User: The target is a head-tail adaptor protein.

Target sequence: MKAGLLREILEFREEVKSQDRNGFVSNRYETVLTCKASRRKMSAVADKSGVNAMEQFIGSIIVFQVRNYPAIKENQRVVYRGVEYAIKMIDPQRDNTLVITLEKLNT

Starting binder: SEEEIIEDIEIDLEILEKILESDKYQKESAEDDVDEISEIAGNNPSKETLELMKTAKKILLKLKKKWPDKVSKYLLAALENHIRFIKKQLAQQ

The two are predicted to dock like this:
């Protein structure tokens, strides 16, 4: 698949908390959805997301369009090409897709 | 183009492999990908798309072995029926 099509793969991960018999709490992230996505140009969505020119220039913000999966929630993390992002915005579209704005997580 | 069709199915297959490697069965992901492969191949029957559907079946069988109570028997049956249908179409050409 070439540029402009649904060629990207996203993994949506969410925190799963567990507590052992001693009350020790541990957190891990578990992938709950893996789906196709289309990378969108920032100019098409910049006004809605509040993304400024500096964030666009340094590549800390990327935008994808995905099908409207019920499993997608704002508190999840997204992995794209091995890089982890926070979901900044989910913008439902009239065609039953979602435009999601991702911000790179600092590790 | 045929190249774009093949690549589109190959991405779906990659997703199925990622699901197989994960700790939890991702039902929405797997069913969406299998349904899409069947739709694309059914709309574009060829020797190549048939082989990709057979590959999808192999992966789905592995998913069924890993999560026997989670993977729908109807999903597997539907894929098998689509493969048989496409085989008939190609044999009549």
């Amino acid at each position: 698949m070439k540029a402009g099509l649904l060629r990207e793969i996203l993994e949506f991960r969410e925190e799963v908390k567990s507590q052992d018999r001693n009350g020790f709490v541990s957190n891990r992230y578990e992938t709950v959805l893996t789906c196709k996505a289309s990378r969108r140009k920032m100019s098409a969505v910049a006004d809605k997301s509040g993304v400024n020119a500096m964030e666009q220039f340094i590549g800390s913000i990327i935008v994808f369009q995905v099908r409207n999966y019920p499993a997608i929630k704002e508190n999840q993390r997204v992995v794209y090409r091995g890089v982890e992002y926070a979901i900044k915005m989910i913008d439902p579209q009239r065609d039953n897709t979602l435009v999601i704005t991702l911000e790179k997580l600092n590790t | 183009s045929e190249e774009e069709i093949i690549e589109d199915i190959e991405i779906d297959l990659e997703i199925l492999e990622k699901i197989l490697e994960s700790d939890k069965y991702q039902k929405e992901s797997a069913e969406d990908d299998v349904d899409e492969i069947s739709e694309i191949a059914g709309n574009n029957p060829s020797k190549e798309t048939l082989e990709l559907m057979k590959t999808a079946k192999k992966i789905l069988l592995k998913l069924k072995k890993k999560w026997p109570d989670k993977v729908s028997k109807y999903l597997l049956a539907a894929l098998e029926n689509h493969i048989r249908f496409i085989k008939k179409q190609l044999a009549q050409q």

All structures and binding effects here are computed rather than measured, and may be mistaken. What does the binder edit Q26Y do?

Reply: Gln26, in a binder loop, rests against the target's Thr31, Val32 and Leu33 and hydrogen-bonds to both the backbone and side chain of Thr34. Tyrosine brings a large predicted loss. The binder can no longer be placed reliably, probably because a bulky ring cannot reproduce the amide's hydrogen bonds.

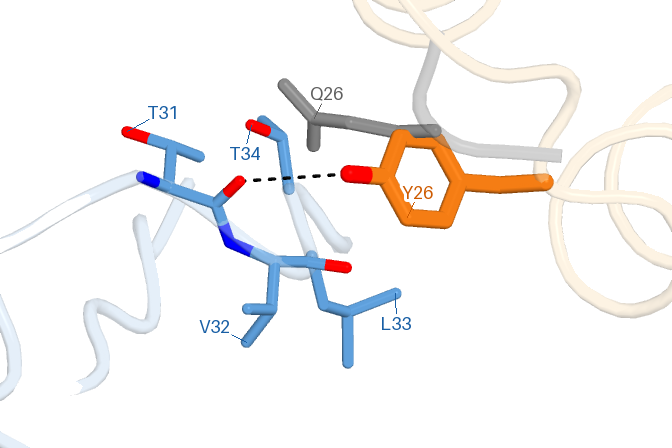
Q26Y, with the old side chain gray, the new one orange, and target residues Thr31 to Thr34 blue. Here and below, any dashes link polar atoms that lie close in one sampled model; the description keeps to bonds found in a majority of the models.

User: What about S29I?

Reply: Ser29, in the binder's second helix, hydrogen-bonds to the backbone of target Thr34. This candidate comes out far behind in the prediction. Its binding position is uncertain; isoleucine has no hydroxyl and may crowd the target's strand.

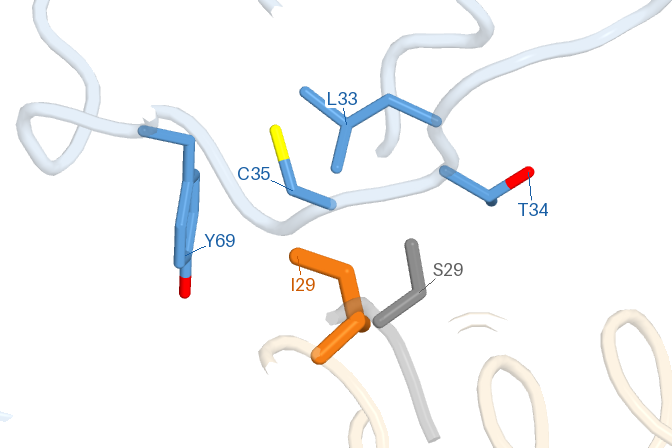
S29I beside target Leu33, Thr34, Cys35 and Tyr69.

User: And K18Q?

Reply: Lys18, in the binder's first helix, lies against target Ile9 and forms a salt bridge with Glu11. The prediction is essentially unchanged. Gln18 touches target Thr34 instead. Binder Asp8 swaps its backbone hydrogen bond to target Lys36 for a salt bridge with Arg7, while the loop loses contact with target Glu30 and Thr31. These shifts may cancel out.

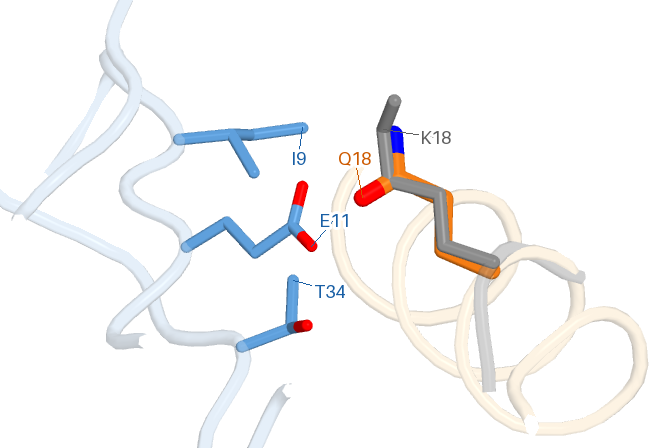
K18Q with target Ile9, Glu11 and Thr34.

User: How do I15Y and S29L fare together?

Reply: Binder Ile15, in the first helix, nestles against target Ile9, Thr34, Cys35 and Lys36, while binder Ser29 bonds to the Thr34 backbone. The pair is predicted to destabilize the complex greatly. No dependable arrangement emerges. Both side chains grow, so crowding is plausible, but neither edit can be blamed alone.

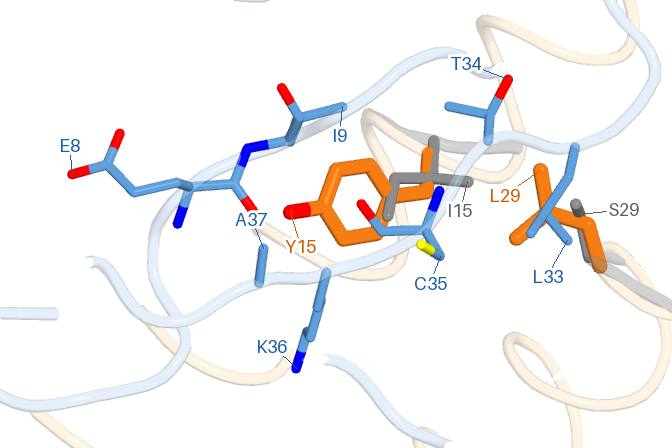
I15Y and S29L overlaid on the earlier design's pose, near target Ile9 and Leu33 to Ala37.

User: What happens with D32E?

Reply: Asp32, in the binder's second helix, pairs with target Arg67 and both touches and hydrogen-bonds to Tyr69. The candidate is about level with the best design so far. Glu32 keeps only the salt bridge, suggesting that charge matters more here than the tyrosine contacts.

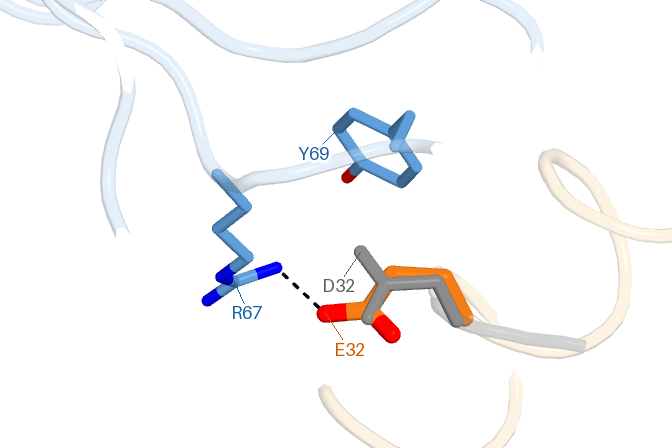
D32E with target Arg67 and Tyr69.

User: And D8Q?

Reply: Binder Asp8, in the first helix, hydrogen-bonds through its backbone to target Lys36. There is no clear predicted change. Gln8 keeps that bond and adds others to target Lys36 and the Leu6 backbone, which may merely replace bonds to water.

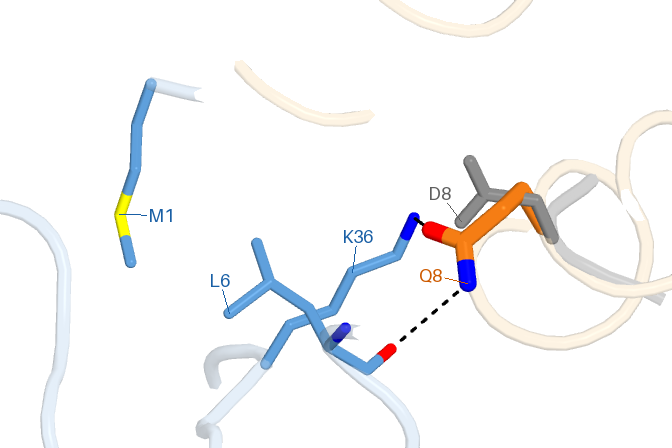
D8Q near target Met1, Leu6 and Lys36.

User: What does E28D do?

Reply: Glu28, in the binder's second helix, only grazes target Leu33, Tyr69, Pro70 and Ala71. Aspartate is inferior by the score. The binder's placement becomes uncertain, which such faint contacts do not explain.

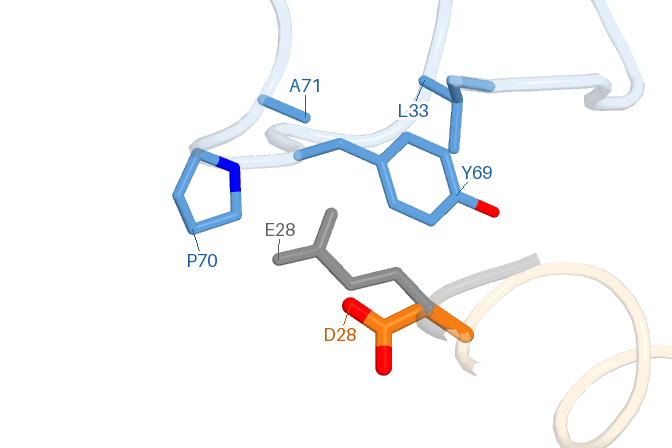
E28D beside target Leu33, Tyr69, Pro70 and Ala71.

User: How about Q26K?

Reply: Binder Gln26 lies along target Thr31 to Leu33 and hydrogen-bonds to Thr34. With lysine, the predicted loss is large. As with tyrosine, no convincing complex forms. Since a flexible chain fares as poorly as a ring, the site probably needs the amide's ability to both donate and accept hydrogen bonds.

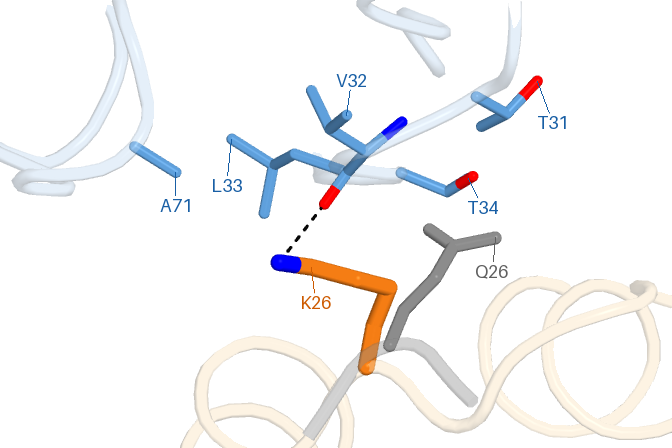
Q26K with target Thr31 to Thr34 and Ala71.

User: And E28P?

Reply: Binder Glu28 brushes target Leu33 and Tyr69 to Ala71. Proline leaves the prediction about where it was. It just reaches Leu33, so glutamate seems dispensable, although why proline is tolerated and aspartate is not remains unclear.

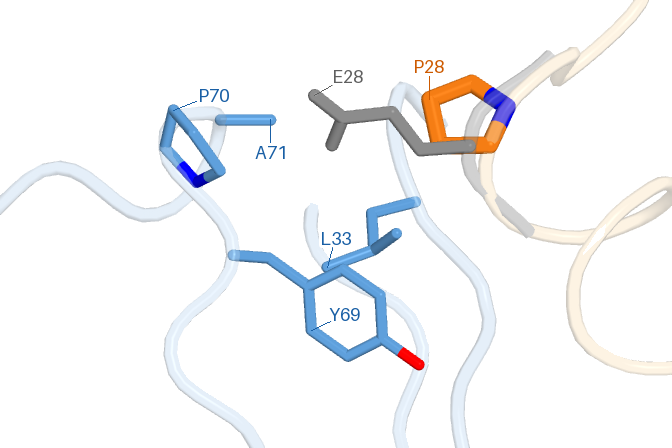
E28P near target Leu33, Tyr69, Pro70 and Ala71.

User: What comes of D8E?

Reply: Binder Asp8 offers its backbone to target Lys36. By the score, this candidate roughly ties with the best design so far. Glu8 preserves the hydrogen bond, though binder Lys24 slips off target Glu30. A backbone contact would explain why both glutamate and glutamine are accepted.

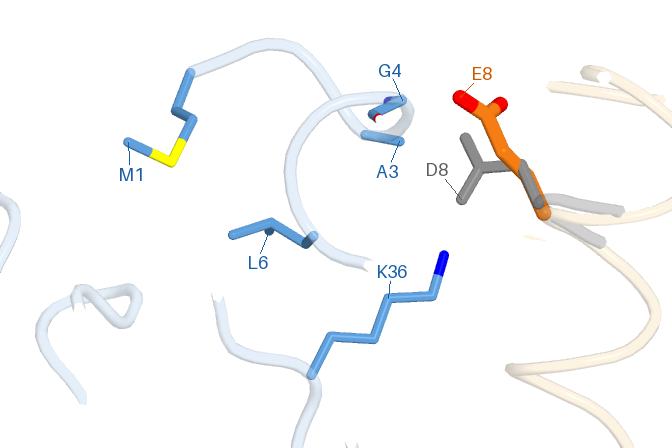
D8E with target Met1, Ala3, Gly4, Leu6 and Lys36.

User: What about K24R?

Reply: Lys24, in the binder's loop, leans on target Glu30. Arginine gives a predicted gain and is carried forward. It keeps that contact, adds a salt bridge to Glu30 and reaches target Val32, so its broad, charged end probably suits this strand. Elsewhere, binder Asp8 pairs with target Arg7, and binder Lys18 and Glu36 touch target Thr34 and Ala3, respectively.

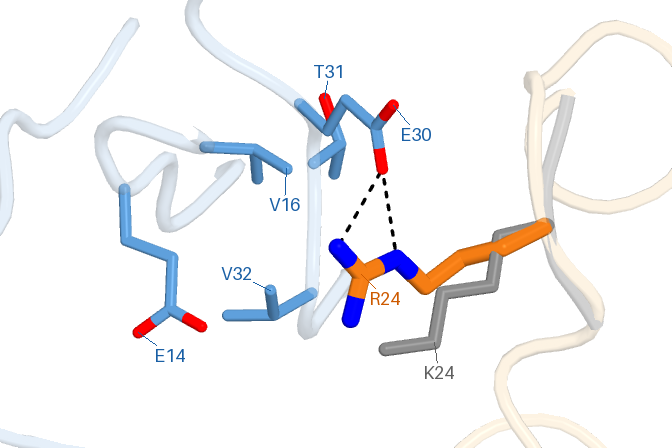
K24R beside target Glu14, Val16 and Glu30 to Val32.

User: How does E36D fare?

Reply: Binder Glu36, in the second helix, touches target Ala3 and forms salt bridges with target Lys36 and Arg67. The candidate is far inferior by the score to the best design so far. It has no trustworthy docked position; perhaps the shorter acid reaches its partners poorly in this design.

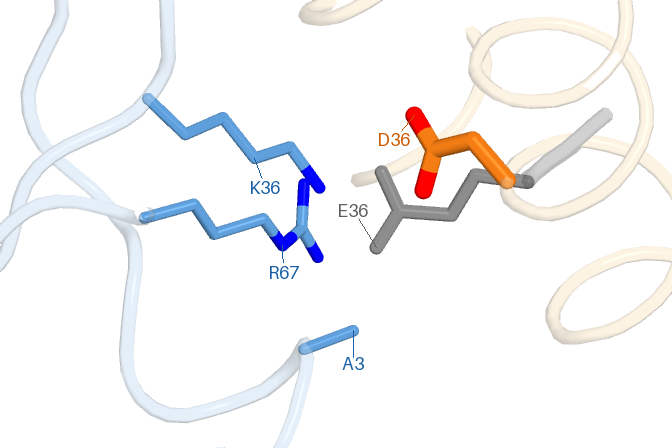
E36D overlaid on the earlier design's pose, with target Ala3, Lys36 and Arg67.

User: And D23P?

Reply: Asp23, in the binder's loop, sits near target Glu30, another negative charge. Proline is predicted to destabilize the complex severely. It makes no lasting target contact. Any relief from repulsion may be outweighed by its rigid backbone distorting the loop that carries Arg24 and Gln26.

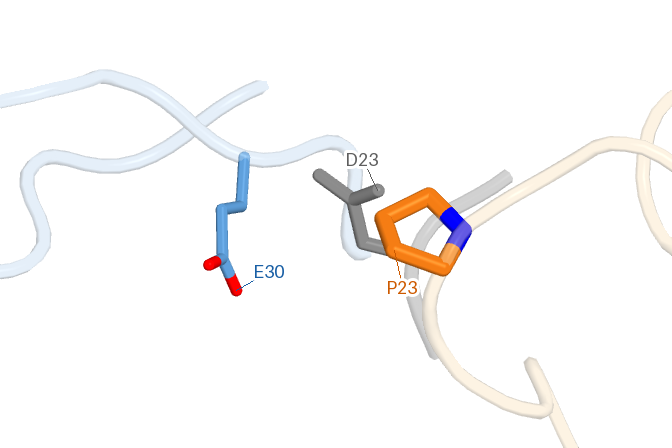
D23P near target Glu30.

User: What do K18R and T55K do together?

Reply: Binder Lys18 touches target Ile9 and Thr34 and pairs with Glu11, while Thr55, in the binder's third helix, has no consistent target contact. The candidate comes out ahead in the prediction, and both edits are kept. Arg18 retains Ile9 and the salt bridge but loses Thr34, and Lys55 stays off the interface. The contacts do not explain the gain, and neither edit can be credited separately.

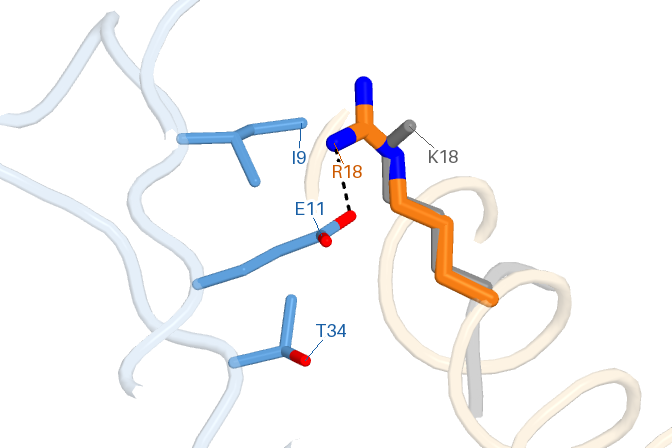
K18R with target Ile9, Glu11 and Thr34.

User: What about E28L with E36Y?

Reply: Binder Glu28 skims target Leu33 and Tyr69 to Ala71, and binder Glu36 pairs with target Lys36 and Arg67. The result is a predicted loss. Leu28 settles against Leu33, but Tyr36 only grazes target Ala3 and Lys36. Binder Asp8 trades its backbone bond to Lys36 for a salt bridge, while binder Asp23 and Asp32 stop resting on target Glu30 and Tyr69, respectively. Losing the salt bridges of Glu36 is a plausible cause, though the edits are not isolated.

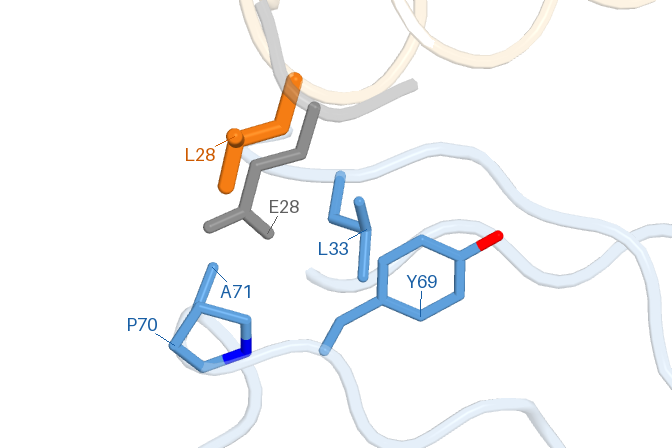
E28L beside target Leu33, Tyr69, Pro70 and Ala71.

User: And E36D on the best design so far?

Reply: Here binder Glu36 bridges target Lys36 and Arg67 without touching Ala3. This candidate is superior by the score, and the edit is kept. Asp36 holds both salt bridges. Binder Asp12, Arg18 and Glu28 gain packing against target Lys36, Thr34 and Tyr69, respectively. Binder Asp8 loses its backbone bond, Arg24 its packing against target Glu30, and Gln26 its contact with target Thr31.

The shorter acid may let the binder seat differently. The same edit gives a large predicted loss without K18R and T55K, so its effect appears to depend on the surrounding sequence.

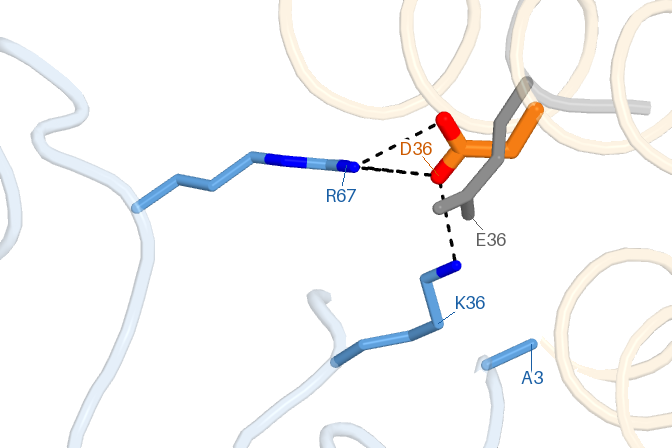
E36D with target Ala3, Lys36 and Arg67.

User: Which design is best overall, and what does this target want from a binder?

Reply: The best carries K18R, K24R, E36D and T55K. It comes out far ahead of the start in the prediction, with a confidently modelled interface.

Final binder: SEEEIIEDIEIDLEILERILESDRYQKESAEDDVDDISEIAGNNPSKETLELMKKAKKILLKLKKKWPDKVSKYLLAALENHIRFIKKQLAQQ

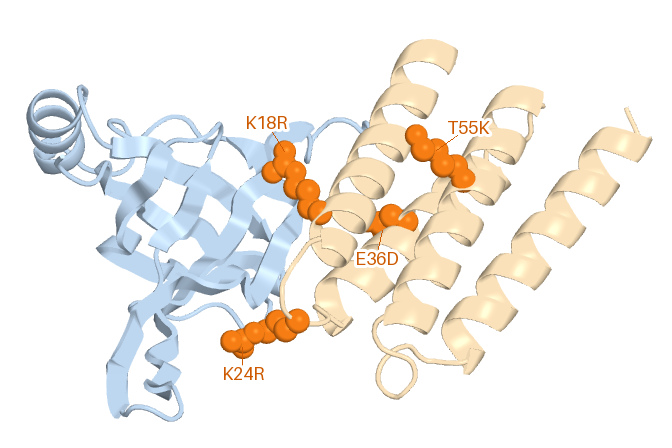
The final complex, with the target pale blue, the binder pale orange and side chains that differ from the start as orange spheres.

The predictions favor a first helix that lays nonpolar Ile11 and Ile15 against target Ile9 and Lys36. Complementary charges surround them: binder Glu7 and Asp8 meet target Arg7, binder Asp12 meets target Lys36, and binder Arg18 meets target Glu11. Binder positions 8 and 18 also tolerate glutamine.

Along the target strand from Glu30 to Thr34, they favor arginine at binder position 24, an amide at 26 and a small hydroxyl at 29, the latter two hydrogen-bonding to Thr34. Acids at binder positions 32 and 36 engage target Arg67, and the one at 36 also reaches target Lys36, with its preferred length depending on context.

They disfavor tyrosine or lysine at binder position 26, bulky nonpolar residues at 29, proline at 23, aspartate at 28 and, less certainly, removing the charge at 36.